Client: The target is a helix-turn-helix transcriptional regulator from Actinomycetes, possibly just one domain of it: MSSEAAPTRPRVCGIADALVLVGDRWALLALRELGFGVGRFNDIQVNTGAPRASLSARLRSLEEGGLVERRRYSEHPPRDEYLLTEAGRELLPVLADLRAWGEKYASPIVRGTSP

The starting binder is this nanobody: QVQLVETGGGLVQPGGSLRLSCTASGFDMLYYMMNWVRQAPGKGLEWLSGIFVVFGETYYADSVKGRFTISRDNAKNTLYLQMNSLQPDDTAVYFCAKAKDGGGYSAGPGLDDDYWGQGTQVTVSS

Backbone model:
């Protein structure tokens, strides 16, 4: 008699689910910009430093995930800006905590400076 | 319904201090930029200070920098303006305001706000 090793399953949790939507550097930095009221693609790109294709893909994923929406701000020519949905706004406190943690523990490692 | 209620105004002598309060209802300040503005008699609106509440980042007009301090109490959904070294030309009605369009606000000082309260009078006079 023999048996194969039982398959393992990753832990199911809300952190893992959230990371499906926002578990990318550029996704989180785009959300940061929207939290500061910066909603135009070119301005988001400049402030995050993201490659344009990466930023475009992340913004589309955030929109499909219901965290971000578009709004027309100009008709001639037609131009859109990105906004946080209610769900996207409710993520902002998580970013604020990440920022505080990052200033204390990550910035010294990444930049070699004290906060 | 969005409401902003300013309190704490009054009469104060030159060099004095006041703390203004603004209590919000109908929305959570945490998610928005909030501002203080004033209107002196016969003059237009003057932006004084703003805060991106969730991030705690504060901004001040040059005319009040060092004398005024914006702060908040998130549990009370209340914004504050501590005003020190008041002078007669600080006499005005003071308003708090919620930044336009919840979805964002342009960087820098702005008077493009969606809602504000009825204001509280500050009078600096001997």
């Amino acid at each position: 008699m023999s048996s194969e090793a039982a398959p393992t399953r990753p832990r199911v949790c809300g952190i893992a689910d959230a990371l499906v939507l926002v578990g990318d550097r550029w996704a989180l930095l785009a959300l940061r910009e929207l939290g500061f009221g910066v909603g135009r693609f070119n301005d988001i790109q400049v402030n995050t430093g993201a490659p344009r294709a990466s930023l475009s893909a992340r913004l589309r994923s955030l929109e499909e995930g219901g965290l971000v929406e578009r709004r027309r701000y100009s008709e001639h020519p037609p131009r859109d800006e990105y906004l946080l949905t209610e769900a996207g706004r409710e993520l902002l406190p998580v970013l604020a905590d990440l920022r505080a943690w990052g200033e204390k523990y990550a910035s010294p490692i990444v930049r070699g400076t004290s906060p | 319904q969005v409401q902003l209620v300013e309190t704490g105004g009054g009469l104060v002598q030159p060099g004095g201090s006041l703390r203004l309060s603004c209590t919000a209802s109908g929305f959570d300040m945490l998610y928005y930029m909030m501002n203080w503005v004033r209107q002196a008699p016969g003059k237009g609106l003057e932006w004084l200070s703003g805060i991106f509440v969730v991030f705690g980042e504060t901004y001040y007009a040059d005319s009040v920098k060092g004398r005024f301090t914006i702060s908040r109490d998130n549990a009370k959904n209340t914004l504050y303006l501590q005003m020190n070294s008041l002078q007669p030309d600080d006499t005005a009605v003071y308003f708090c305001a919620k930044a336009k369009d919840g979805g964002g606000y342009s960087a820098g000082p702005g008077l493009d706000d969606d809602y504000w309260g009825q204001g509280t009078q500050v009078t600096v006079s001997s």

How does it sit on the target?

Consultant: It has no reliably predicted position there. All the structures and outcomes here are computed rather than measured, so real binding may differ. Residues are numbered sequentially along each chain, not by an antibody scheme.

Client: The first candidate is L30M/Y31E/Y32W/F55I. How does it fare?

Consultant: It ranks lower than the start. Three mutations change size or charge in CDR1, the binder's first recognition loop, and the fourth removes an aromatic ring from CDR2. Neither design has a dependable pose, so contacts cannot explain the drop.

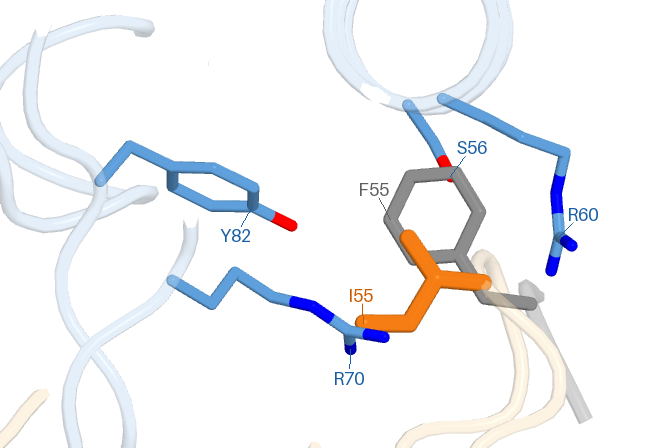
F55I near target Ser56, Arg60, Arg70 and Tyr82, with the old binder laid onto the new pose, the old side chain gray, the new one orange and target residues blue. Each close-up shows one of several predicted models, with close polar atoms joined by dashes; the text counts only contacts that most of the models share.

Client: What about D28T/P109I, also made from the start?

Consultant: It is predicted to improve binding and becomes the current lead. The binder loses a negative charge in CDR1 and a rigid proline in CDR3, and now takes a defined position. Neither Thr28 nor Ile109 keeps steady contact with the target, so the benefit may be indirect, and it cannot be assigned to either mutation.

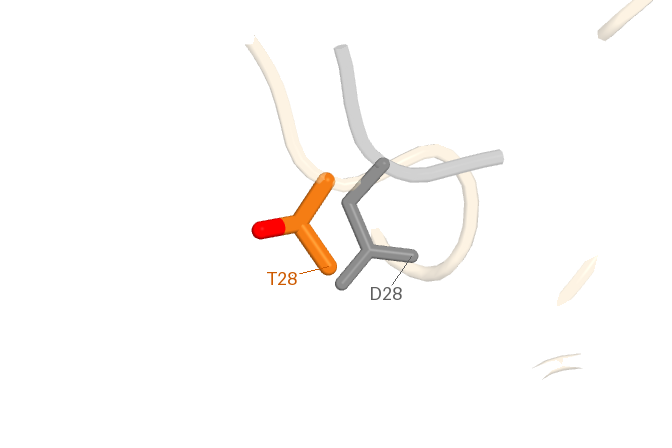
D28T, with no target residue close enough to be drawn.

Client: And adding E57Y/G102L to that lead?

Consultant: Predicted affinity falls sharply. In the current lead, binder Glu57 in CDR2 rests against target Phe36, while Gly102 in CDR3 grazes target Gly37, Arg71 and Leu83. With both side chains enlarged, the pose becomes uncertain. Crowding is one possible cause, and the pair is dropped.

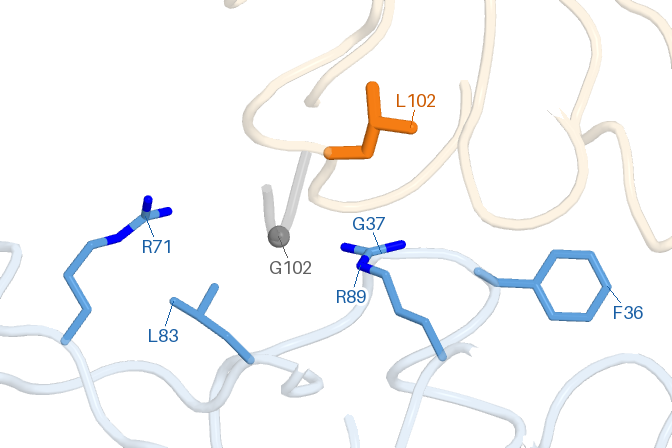
G102L, with the variant laid onto the earlier pose, beside target Phe36, Gly37, Arg71, Leu83 and Arg89.

Client: How does M33Q/V54I/F55W/G102R compare?

Consultant: It ranks far lower. In the lead's CDR2, Val54 lies against target Leu92 and Pro93. Binder Phe55 nestles against target Gly35, Phe36 and Ala96, with a backbone hydrogen bond to Arg99. Larger side chains may fit this mostly nonpolar helical surface poorly. However, the candidate also adds a charge at 102 and replaces binder Met33, which has no steady contact, and it gives no trustworthy pose to inspect.

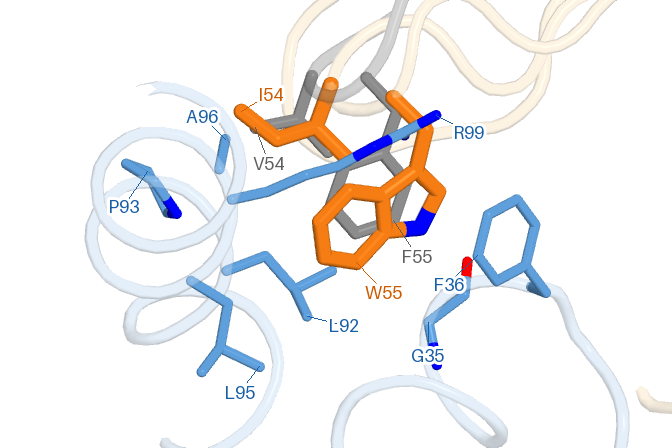
F55W and V54I with target Gly35, Phe36, Leu92, Pro93, Leu95, Ala96 and Arg99.

Client: What happens with Y31H/F52Y/F55N/D101L?

Consultant: It is expected to hurt badly. Binder Tyr31 normally leans on target Arg89, Glu90 and Pro93, with a backbone hydrogen bond to Arg89. Binder Phe52 and Phe55 both meet target Phe36, and the backbone of Asp101 bonds to target Arg71. The candidate changes all four and cannot be placed reliably. Added polarity around target Phe36 may contribute.

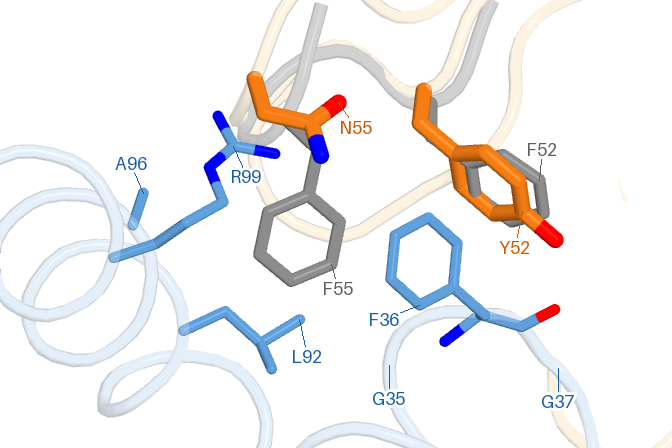
F55N and F52Y, with the variant laid onto the earlier pose, near target Gly35, Phe36, Gly37, Leu92, Ala96 and Arg99.

Client: And L30V/Y31A/D101M/G102Q?

Consultant: Predicted affinity drops steeply, and the pose is unresolved. Binder Leu30 only brushes target Pro93, but alanine at 31 removes the ring lying across target Arg89, Glu90 and Pro93. That is a plausible cost, though the CDR3 mutations could matter just as much.

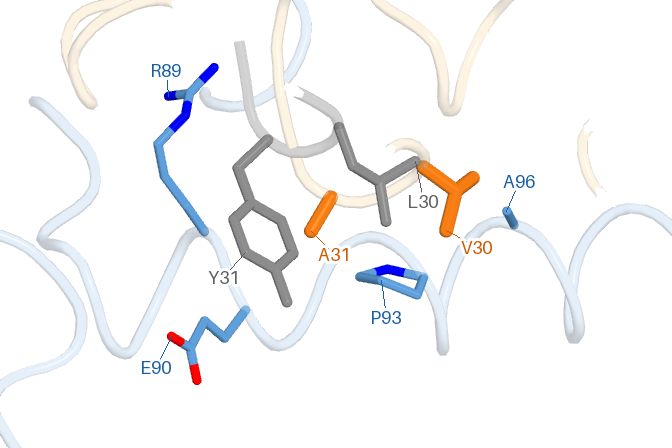
Y31A and L30V beside target Arg89, Glu90, Pro93 and Ala96.

Client: What does F52Y/F55L do?

Consultant: It is predicted to impair binding severely. Both binder phenylalanines contact target Phe36 in the current lead. One gains a hydroxyl, the other gives way to a smaller, branched side chain, and no clear pose remains. This suggests that the patch needs a particular shape as well as hydrophobicity, although either mutation could be responsible.

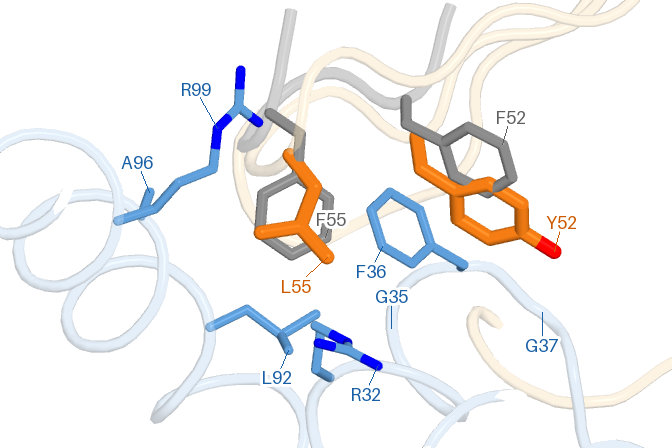
F55L and F52Y with target Arg32, Gly35, Phe36, Gly37, Leu92, Ala96 and Arg99.

Client: How about G102N alone?

Consultant: It ranks about the same, so the lead keeps glycine. Where binder Gly102 only skims the surface, asparagine hydrogen-bonds to target Glu81 and the backbone of Tyr82. Those bonds may merely repay the cost of taking polar groups out of water.

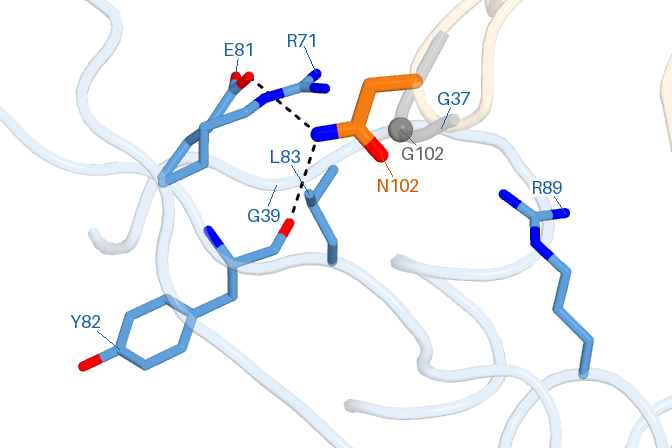
G102N among target Gly37, Gly39, Arg71, Glu81, Tyr82, Leu83 and Arg89.

Client: What is expected of Y31H/G104F?

Consultant: It ranks far below the current lead. Histidine offers a smaller, more polar ring where binder Tyr31 meets target Arg89, Glu90 and Pro93. Phenylalanine adds bulk where Gly104 in CDR3 passes lightly over target Gly37. Either could upset the fit, but the resulting pose is too uncertain to say.

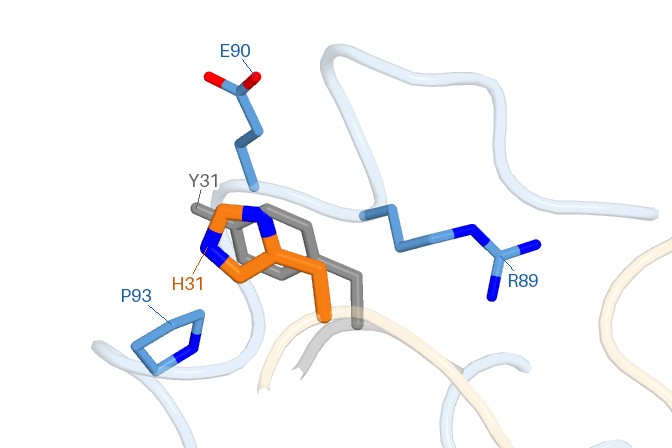
Y31H beside target Arg89, Glu90 and Pro93.

Client: And F55M/D101P?

Consultant: That pair is expected to hurt greatly, and it leaves no settled pose. A flexible methionine replaces the binder ring that sits against target Gly35, Phe36 and Ala96. Proline constrains the backbone just where binder Asp101 hydrogen-bonds to target Arg71. Both are plausible liabilities.

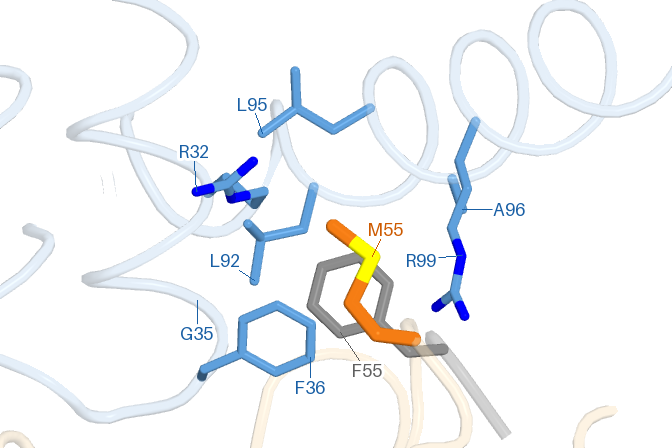
F55M with target Arg32, Gly35, Phe36, Leu92, Leu95, Ala96 and Arg99.

Client: Where does V54L/G104V rank?

Consultant: Far lower, with no dependable placement. It enlarges binder Val54, which already meets target Leu92 and Pro93, and puts a branched side chain at Gly104, next to target Gly37. There may be little spare room at one or both sites, or CDR3 may need glycine's flexibility.

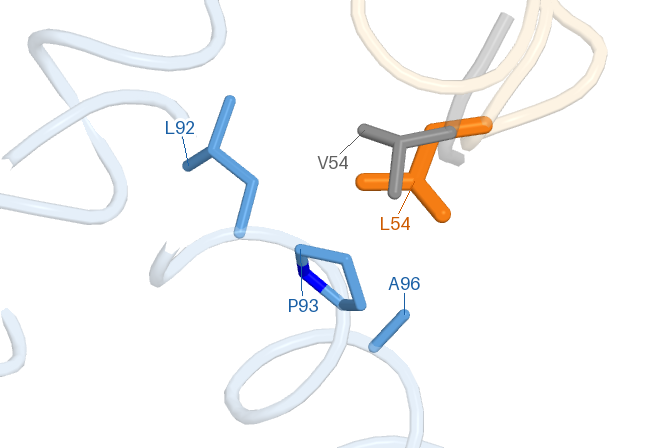
V54L beside target Leu92, Pro93 and Ala96.

Client: What about E57D?

Consultant: Predicted affinity rises, making this the current lead. Binder Asp57 keeps the contact with target Phe36 and adds a salt bridge to Arg99. Aspartate carries glutamate's charge on a shorter, less flexible side chain, which may hold it more favorably against the arginine.

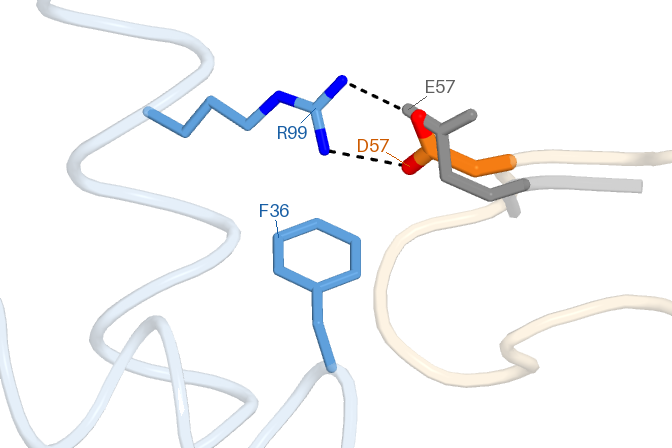
E57D with target Phe36 and Arg99.

Client: How does Y32V/G102N/G108R/I109P do on that background?

Consultant: It is expected to help, and all four mutations are carried forward. Binder Asn102 lies against target Glu81 and hydrogen-bonds to it and to the backbone of Tyr82. Unchanged binder residues gain contacts too: Asp101 reaches target Leu83, and Tyr105 settles against target Arg40 and hydrogen-bonds to Asp43.

In exchange, target Arg89 loses its contact with binder position 32 and its salt bridge with Asp101. Binder Arg108 and the restored Pro109 make no steady contact. Since G102N alone is neutral in the earlier lead, the gain may reflect a combined adjustment of CDR3.

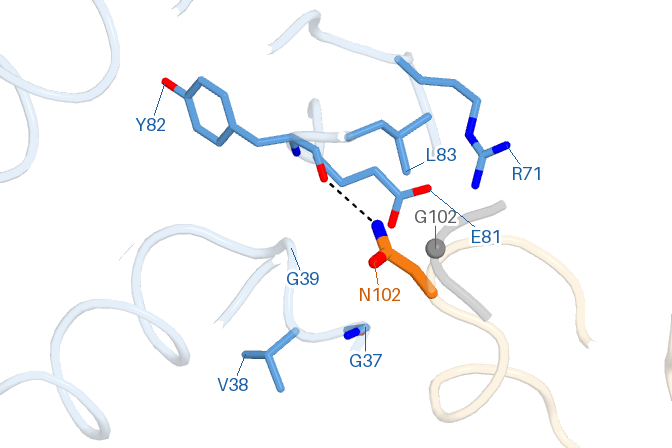
G102N among target Gly37, Val38, Gly39, Arg71, Glu81, Tyr82 and Leu83.

Client: What does Y105W do?

Consultant: It is predicted to impair binding, so tyrosine stays. Binder Tyr105 rests against target Arg40 and Asp43, hydrogen-bonding to Asp43 and the backbone of Arg40. Tryptophan keeps none of this, and binder Asp101 also loses its hold on target Arg71 and Leu83. This single mutation suggests that tyrosine's size and hydroxyl suit the polar site.

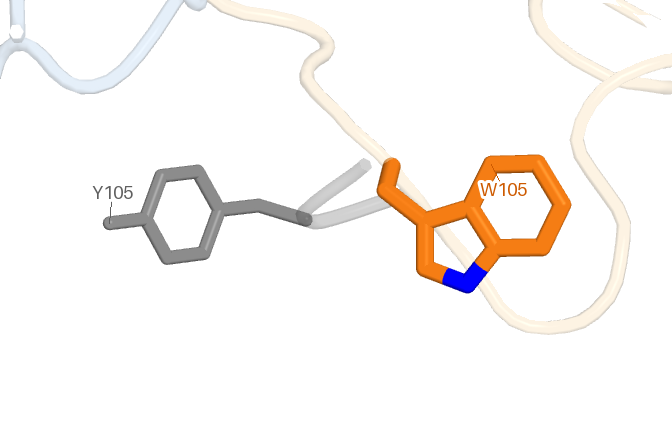
Y105W, with the old binder laid onto the new pose and no target residue close enough to be drawn.

Client: And D101S/Y105W?

Consultant: It ranks far lower than the current lead. Binder Trp105 leaves target Arg40 and Asp43 and only brushes Phe36, while Ser101 lacks aspartate's contacts with target Arg71 and Leu83. Binder Asn102 also loses its close fit against target Glu81 and its bond to Tyr82. The CDR3 contacts appear to depend on one another.

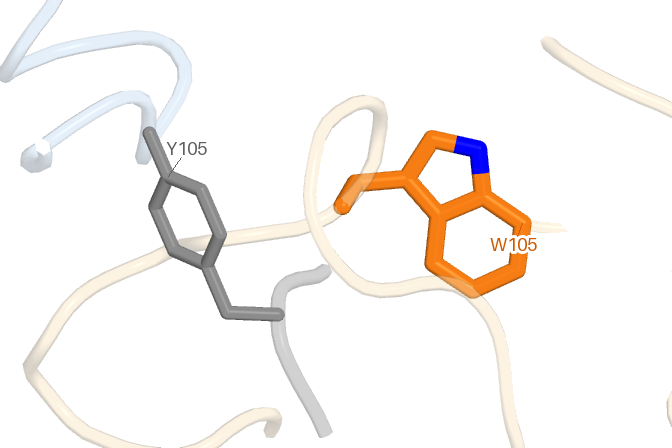
Y105W in this candidate, with the old binder laid onto the new pose and no target residue within drawing range.

Client: What about F55W/D57E/N102G/D113L?

Consultant: Predicted affinity falls a long way. The CDR2 contacts largely survive: Trp55 covers the same patch plus target Leu92, trading the bond to Arg99 for one to the backbone of Gly35. Binder Glu57 retains the salt bridge to target Arg99, so that bridge is not unique to aspartate.

CDR3 loses more. Gly102 gives up the bonds to target Glu81 and Tyr82, Asp101 leaves target Leu83, and Tyr105 no longer lies against target Arg40 or bonds to Asp43. Binder position 113 has no steady contact either way. These losses may explain the fall, but no mutation is isolated.

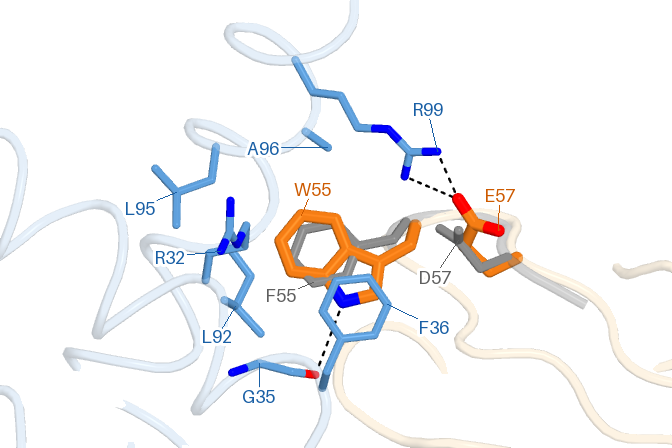
F55W and D57E with target Arg32, Gly35, Phe36, Leu92, Leu95, Ala96 and Arg99.

Client: Which design is best overall?

Consultant: The one carrying D28T/Y32V/E57D/G102N/G108R. It ranks far above the start, and its interface is predicted with moderate confidence. Its sequence is: QVQLVETGGGLVQPGGSLRLSCTASGFTMLYVMMNWVRQAPGKGLEWLSGIFVVFGDTYYADSVKGRFTISRDNAKNTLYLQMNSLQPDDTAVYFCAKAKDNGGYSARPGLDDDYWGQGTQVTVSS

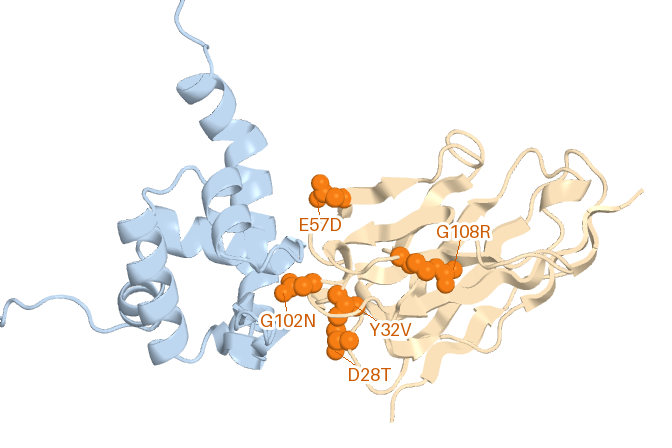
The final complex, with the target pale blue, the binder pale orange and side chains that differ from the start as orange spheres.

Client: So what does this target want from a binder?

Consultant: The predictions favor a closely fitted nonpolar CDR2: Phe52 and Phe55 against target Phe36, Phe55 also reaching target Gly35, Leu95 and Ala96, and a compact Val54 on target Leu92 and Pro93. Alongside, they favor a short acid at 57 facing target Arg99, and Tyr31 across target Arg89, Glu90 and Pro93.

In CDR3 they favor a polar network, linking the backbone of Asp101 to target Arg71, Asn102 to target Glu81 and Tyr82, and Tyr105 to target Arg40 and Asp43. Single mutations directly support the choice of Asp57 and Tyr105.

The predictions argue against tryptophan at binder position 105. Less certainly, because these mutations come in groups, they also discourage replacing Tyr31, Phe52, Phe55 or Asp101, or adding bulk at Val54 or Gly104.